Substitutions in a nanobody modelled against a Vibrio DUF1488 protein

The starting design was a nanobody (VHH) of 118 residues, directed at a DUF1488 domain-containing protein from an unclassified Vibrio. It lay mainly against the target's strands, meeting them with framework residues as well as its three complementarity-determining regions (CDRs). All structures and effects described here were computed from predicted complexes and their interfaces, and none was measured.

Target sequence, possibly a single domain of the protein: MNQAILFADIQDWNDELNIVEFYAQNAGTLIECSISKQKLAAISGVREINSSNAVNIFLQYRFDIEEIAEDMIEDEQFNHLDQIQIR

Starting nanobody sequence: EVQLVESGGGLVQPGGSLRLSCAASDYLSGLTLMGWYRQAPGKGREFVAAITSSGSTIYADSVKGRFTISRDNSKNTVYLQMNSLRAEDTAVYYCAATLFSRPSGSYWGQGTQVTVSS

Folding the sequences together gives this model.
């Protein structure tokens, strides 16, 4: 049984929504994922998250963030747009 | 309302090339993940390739190294260059776009047929 969830090596800061966007593939589908600025701050302990540091901070905690996303995918915690949003 | 219109499909021999185009009726750059899915007869729709608003690209393993996705924001158009085509690439190819900044959901085209046959 193939249960692999594979994360792309792509992270984009979305300044309009204050999120870091990232992507997973599972079962022939691309899954759009995001983590909010507020949650990233909580995980990292960094008070000021903005366009200049958000992706770098994401990468420092990438393993933890991707594990959260993987758990949410497995628990089918998709929003109405079939996205995984870590808030 | 955004409409996506695919073009460029057709019949091609194994080893051949095709270039698909997807034109959006409205400006979508800066907000969208755009890409391609395909559906072969009797199978589910599967991811092929995507390009982010920043220009980063993502490919399914089955097409990596053979297909190239690109984007021309001045024309609101995304392209899929398909090289080294194989019979298993035969499918209806659908263009898709998702808007993170709007709650309006994803947009899909009507599809374009690609047939790879000797």
């Amino acid at each position: 049984m193939n249960q692999a969830i594979l994360f792309a090596d792509i992270q984009d800061w979305n300044d309009e929504l204050n999120i870091v966007e990232f992507y997973a593939q599972n079962a022939g589908t691309l899954i759009e994922c995001s983590i909010s600025k507020q949650k990233l701050a909580a995980i990292s302990g960094v008070r000021e998250i903005n366009s200049s540091n958000a992706v770098n901070i994401f990468l420092q905690y990438r393993f933890d963030i991707e594990e959260i996303a993987e758990d949410m995918i497995e628990d089918e915690q998709f929003n109405h747009l079939d996205q995984i949003q870590i808030r | 309302e955004v409409q996506l219109v695919e073009s460029g499909g057709g019949l091609v021999q194994p080893g051949g090339s095709l270039r698909l185009s997807c034109a959006a009726s409205d400006y979508l750059s800066g907000l969208t993940l755009m890409g391609w899915y395909r559906q072969a007869p009797g199978k589910g729709r599967e991811f092929v390739a995507a390009i982010t608003s920043s220009g980063s690209t993502i490919y399914a393993d089955s097409v990596k190294g053979r297909f190239t996705i690109s984007r021309d924001n001045s024309k609101n158009t995304v392209y899929l260059q398909m090289n080294s085509l194989r019979a298993e690439d035969t499918a209806v190819y659908y263009c898709a776009a998702t808007l993170f900044s709007r709650p309006s959901g994803s947009y899909w085209g009507q599809g374009t047929q690609v047939t790879v046959s000797s």

Numbering is sequential along each chain and follows no antibody scheme. In the binder's framework, Tyr37 hydrogen-bonded to the backbone of target Leu30, while Phe47 rested on target Gln25, Thr29 and Leu30 and shared a backbone hydrogen bond with Gly28. CDR2 covered the region around target Ile10, Asp12 and Tyr23, with binder Ser54 hydrogen-bonded to Asp12. Binder Leu33 in CDR1 and Thr98 in CDR3 converged on target Glu32, and binder Phe100 lay against target Glu21, Glu32 and Gln83. Each variant was compared with the reference, meaning the best design so far, which was initially the starting design.

The first variant changed binder Ala50 to Val in CDR2, where the alanine only grazed target Leu30. Predicted affinity fell. Valine packed against Leu30, but binder Tyr37 and Tyr59 lost their hydrogen bonds to the target, and Phe47 lost contact with target Thr29. The added bulk probably displaced the neighbouring framework, costing more than the closer packing returned.

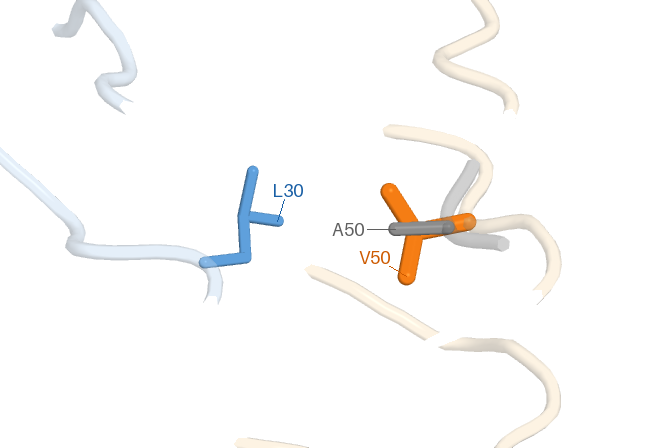
Ala50 to Val beside target Leu30, with the old side chain in gray, the new one in orange and target residues in blue, as in all the close-ups. Each close-up shows one of several predicted models, with close polar atoms joined by dashes; some don't hold up in repeat predictions, and the text doesn't count them.

In CDR3, binder Ser104 made only glancing contact with target Leu81. Changing Ser104 to Ile left predicted affinity about the same. Isoleucine made equally little contact, suggesting that the position was too peripheral for a larger hydrophobic group to be usefully buried.

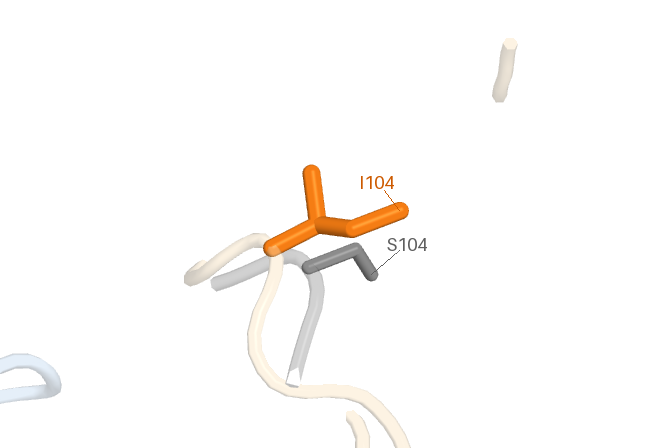
Ser104 to Ile, with no target residue near enough to be drawn.

The substitution Ser56 to Glu altered a binder CDR2 residue that lay against target Ile10. There was no appreciable change in predicted affinity. Glutamate preserved that contact while bringing a negative charge close to target Asp12. Its flexible side chain may have limited the repulsion.

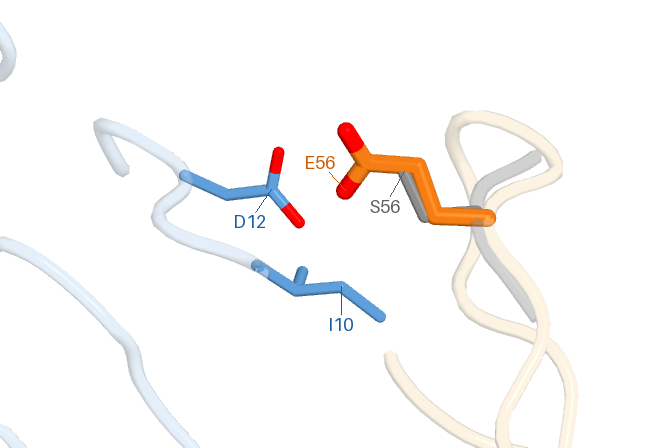
Ser56 to Glu, shown with target Ile10 and Asp12.

Binder Tyr59, which hydrogen-bonded to target Gln25 through its backbone, was changed to Lys. Predicted affinity held steady. Lysine made the same bond, as was reasonable for an interaction that used the main chain and did not involve the aromatic ring.

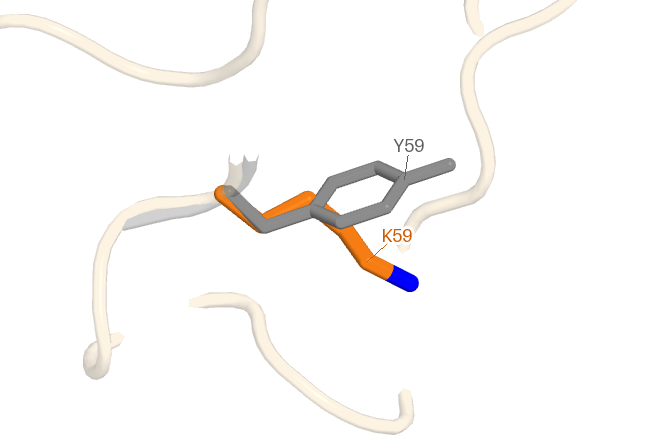
Tyr59 to Lys, with no target residue within drawing range.

Binder Thr52 in CDR2 hydrogen-bonded to target Asp12 and packed against Tyr23. With Thr52 changed to Ser, predicted affinity dropped. Serine made neither contact and lay against target Ile10 instead, while binder Ile58 gained contact with target Gln25 and binder Leu33 lost its packing on target Glu32. Threonine's methyl group, which serine lacks, may have helped seat the loop against Tyr23.

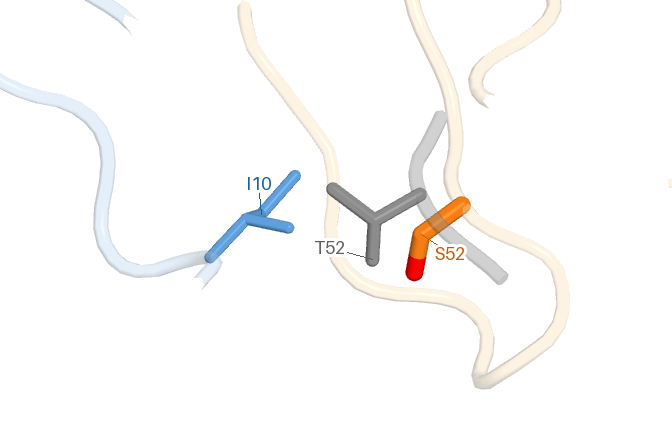
Thr52 to Ser near target Ile10, with the old binder superposed on the new pose.

Another variant changed binder Ser101 to Leu, at a CDR3 position that brushed target Glu16 and Leu17. Predicted affinity was essentially unaltered. Leucine packed against target Leu17 and Gln85, and binder Arg102 formed a salt bridge with target Glu16. These additions may have been too exposed to contribute much, or were offset by the accompanying shift in pose.

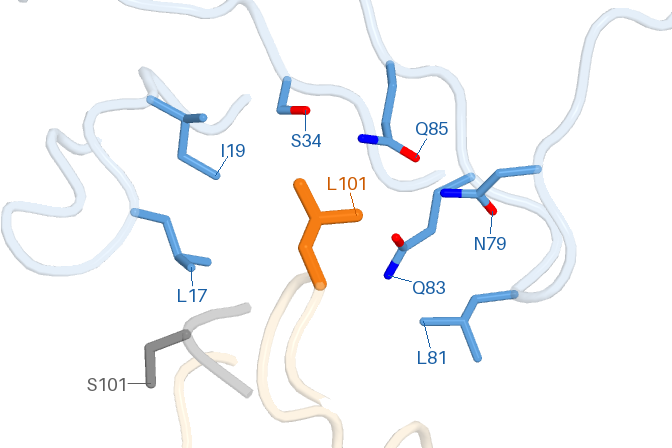
Ser101 to Leu among target residues including Leu17, Ile19 and Gln85, with the old binder superposed on the new pose.

The same serine, with its light contacts to target Glu16 and Leu17, was also changed to Gln. Predicted affinity stayed near that of the reference. Glutamine lay against target Gln85 and hydrogen-bonded to Arg87. Thus both polar and hydrophobic side chains found new partners here without a net benefit.

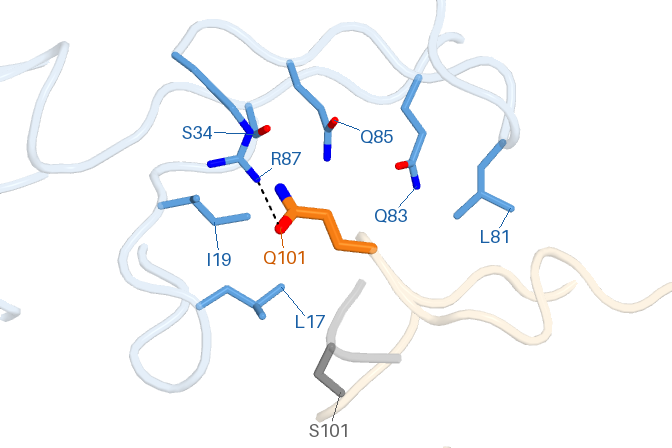
Ser101 to Gln among target residues including Leu17, Gln85 and Arg87, with the old binder superposed on the new pose.

Changing binder Tyr59 to Phe removed the hydroxyl from the residue whose backbone bonded to target Gln25. This made little difference to predicted affinity. The bond persisted, as it had with lysine, supporting the inference that the main chain supplied this position's contribution.

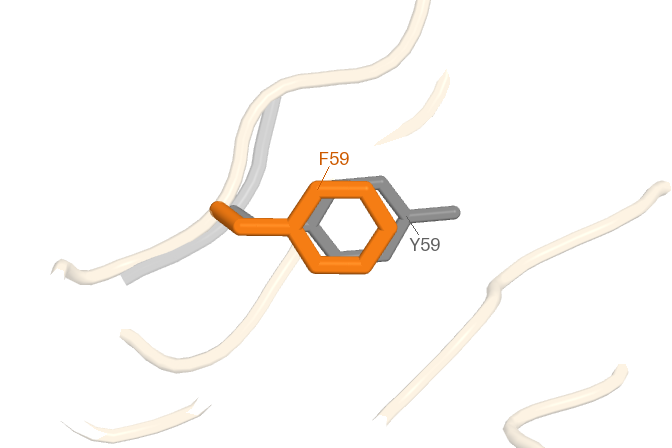
Tyr59 to Phe, with no target residue close enough to appear.

Binder Pro103 in CDR3 had no consistent contact with the target. When Pro103 was changed to Thr, predicted affinity rose, and this variant became the reference. Threonine made no consistent contact either, so the contacts did not explain the gain. Removing proline's backbone constraint may have let the loop settle more favorably.

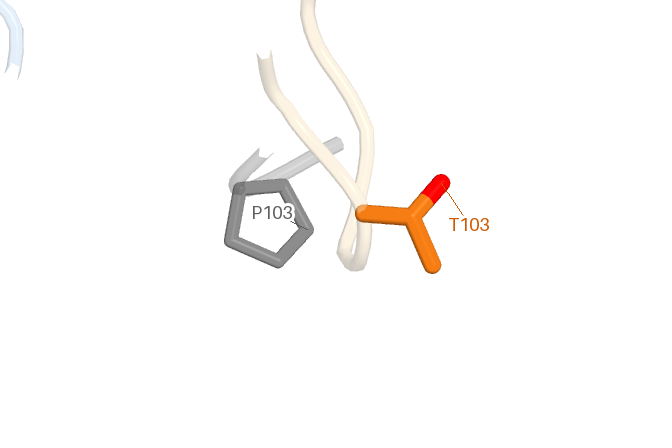
Pro103 to Thr, with no target residue near enough to be shown.

In this reference, binder Thr52 still packed against target Tyr23, although its bond to Asp12 was no longer evident. Changing Thr52 to Phe produced a large fall in predicted affinity. No reliable pose emerged, so the new contacts could not be assigned. The ring was plausibly too large for the site, and together with the serine result this suggested a narrow preference for threonine's size and shape.

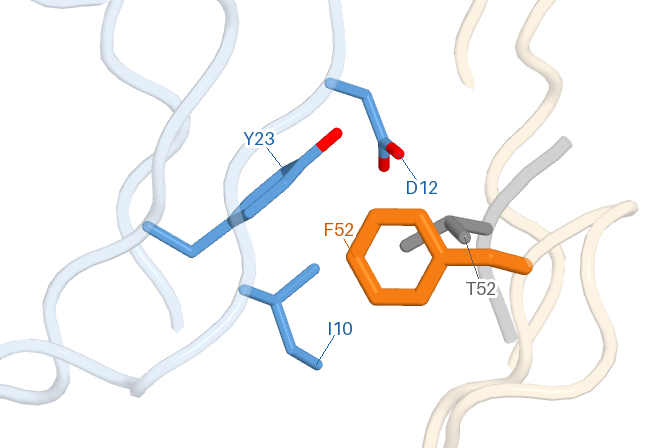
Thr52 to Phe, shown with target Ile10, Asp12 and Tyr23.

The adjacent binder residue, Ser53, had no stable partner on the target and was changed to Arg. Predicted affinity increased, and the substitution was carried forward with Thr103 as the new reference. Arginine formed a salt bridge with target Glu21, and binder Phe100 gained packing against target Ile19. The long, positively charged side chain apparently reached an acidic group that serine could not, though the extra packing may also have contributed.

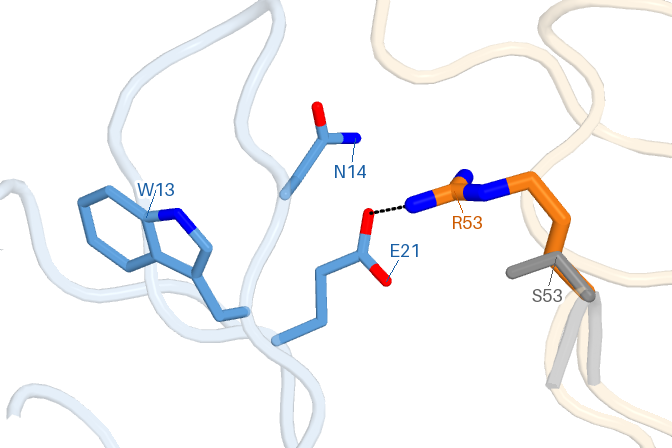
Ser53 to Arg, shown with target Trp13, Asn14 and Glu21.

The substitution Ile58 to Val shortened a binder CDR2 side chain that rested on target Ile10, Tyr23 and Leu30. A fall in predicted affinity followed. Valine only skimmed Ile10, Gln25 and Leu30 and no longer packed against Tyr23. Isoleucine's additional carbon was probably needed to fill this largely hydrophobic patch.

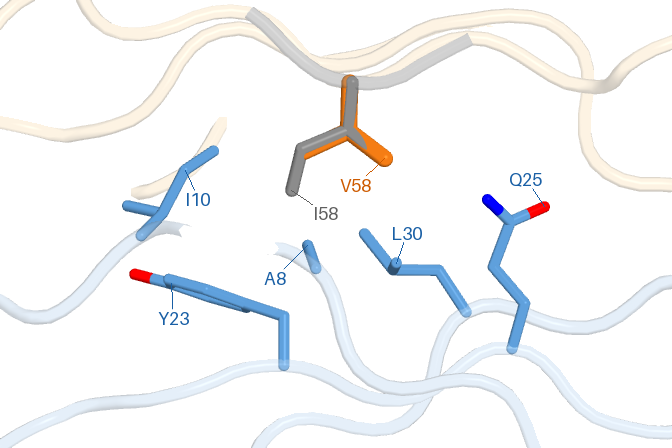
Ile58 to Val, shown with target Ala8, Ile10, Tyr23, Gln25 and Leu30.

In CDR1, binder Thr32 lacked any regular contact with the target. Predicted affinity was much the same after Thr32 was changed to Ser. Serine also remained unengaged, so the lost methyl group seemed to have had little role at the interface.

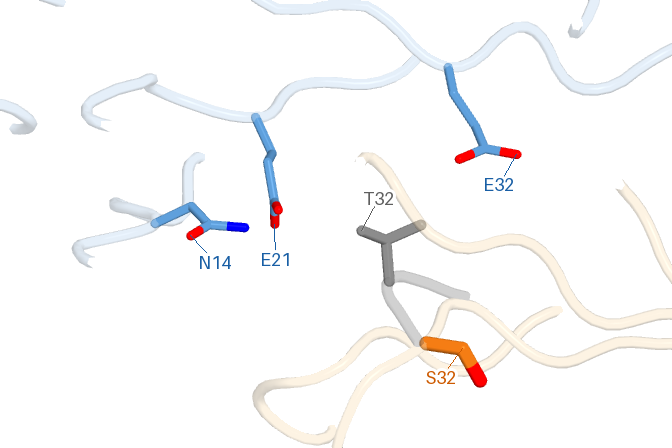
Thr32 to Ser, shown with target Asn14, Glu21 and Glu32.

Binder Ser56, still lying against target Ile10, was changed to Val. Predicted affinity fell sharply. Valine retained the Ile10 contact, but the backbone hydrogen bond from binder Tyr59 to target Gln25 disappeared. Since the larger glutamate had been tolerated in the starting design, size alone was an unlikely cause. Valine branches at the beta carbon, next to the backbone, and this may have distorted CDR2.

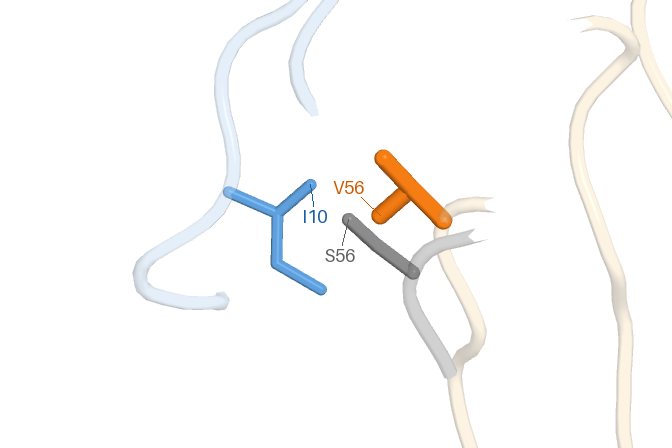
Ser56 to Val beside target Ile10.

The substitution Thr103 to Ile revisited a binder position with no consistent target contact. Predicted affinity scarcely moved, and isoleucine found no steady partner either. The similar behavior of polar and hydrophobic residues suggested that the earlier gain came from removing proline.

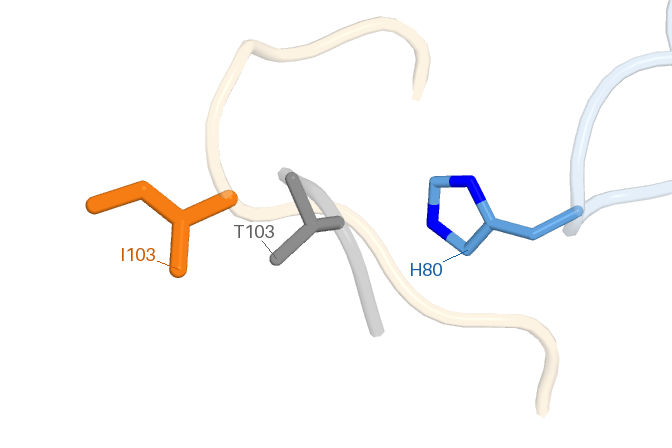
Thr103 to Ile, shown with target His80.

Binder Leu33, which packed against target Tyr23 and Glu32, was changed to Phe. The variant had a lower predicted affinity. Phenylalanine kept the Glu32 contact but exchanged Tyr23 for target Leu30. The rigid ring probably fitted less well beside Tyr23 than the smaller leucine did.

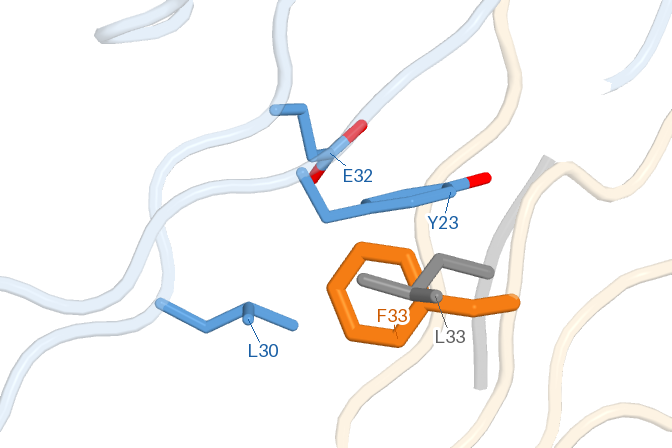
Leu33 to Phe, shown with target Tyr23, Leu30 and Glu32.

Binder Thr98 in CDR3 both packed against target Glu32 and hydrogen-bonded to it. On changing Thr98 to Arg, predicted affinity declined. Arginine kept the packing, formed a salt bridge with Glu32 and hydrogen-bonded to the backbone of target Leu81, so the contacts alone did not account for the loss. Confining and desolvating a long, charged side chain may have been costly where threonine already reached its partner.

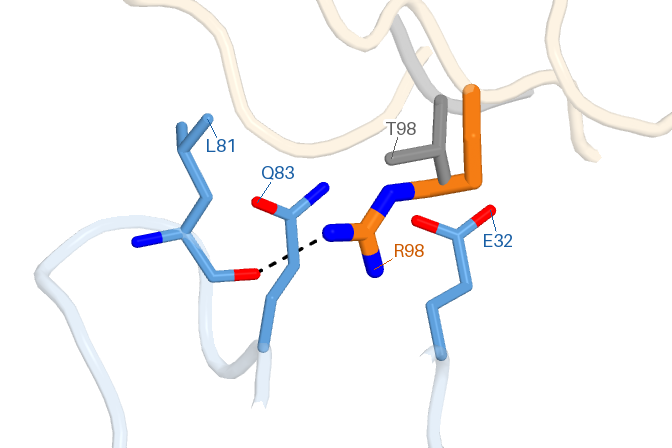
Thr98 to Arg, shown with target Glu32, Leu81 and Gln83.

A further variant changed binder Ser101 to Ile, where serine lightly touched target Glu16 and Leu17. Predicted affinity went down. Isoleucine made the same marginal contacts, leaving the cause unclear. Leucine and glutamine had been tolerated, although in the starting design, so beta branching may have been unfavorable at this point in the loop.

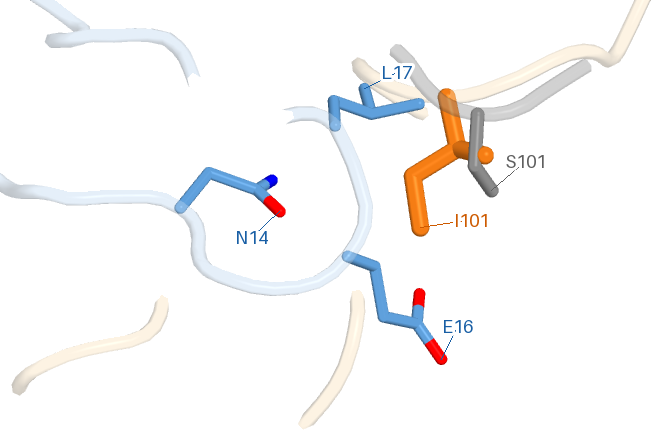
Ser101 to Ile, shown with target Asn14, Glu16 and Leu17.

The best design overall carried Ser53 to Arg and Pro103 to Thr. Its predicted affinity exceeded that of the starting design, and its interface was modelled with moderate confidence.

Final nanobody sequence: EVQLVESGGGLVQPGGSLRLSCAASDYLSGLTLMGWYRQAPGKGREFVAAITRSGSTIYADSVKGRFTISRDNSKNTVYLQMNSLRAEDTAVYYCAATLFSRTSGSYWGQGTQVTVSS

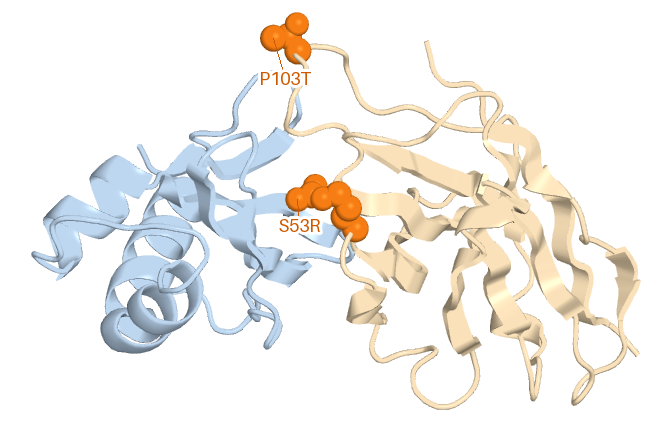
The whole final complex, with the target in pale blue, the binder in pale orange and the side chains that differ from the start as orange spheres.

Taken together, the predictions favored a binder that closely fitted the target patch formed by Ile10, Tyr23 and Leu30, with leucine at binder position 33, threonine at 52 and isoleucine at 58. On the acidic part of the target, they favored arginine at binder position 53 to reach Glu21, but a compact hydrogen-bonding threonine at 98 to meet Glu32. Binder Tyr37, Phe47, Ser54 and Phe100 also supported the modelled interface, although they were never varied. Position 59 contributed through its backbone and accepted different side chains, while position 103 did better with threonine or isoleucine than with proline. The predictions disfavored added bulk at binder positions 33, 50, 52 and 98, shortening at 52 and 58, and the beta-branched residues tried at 56 and 101.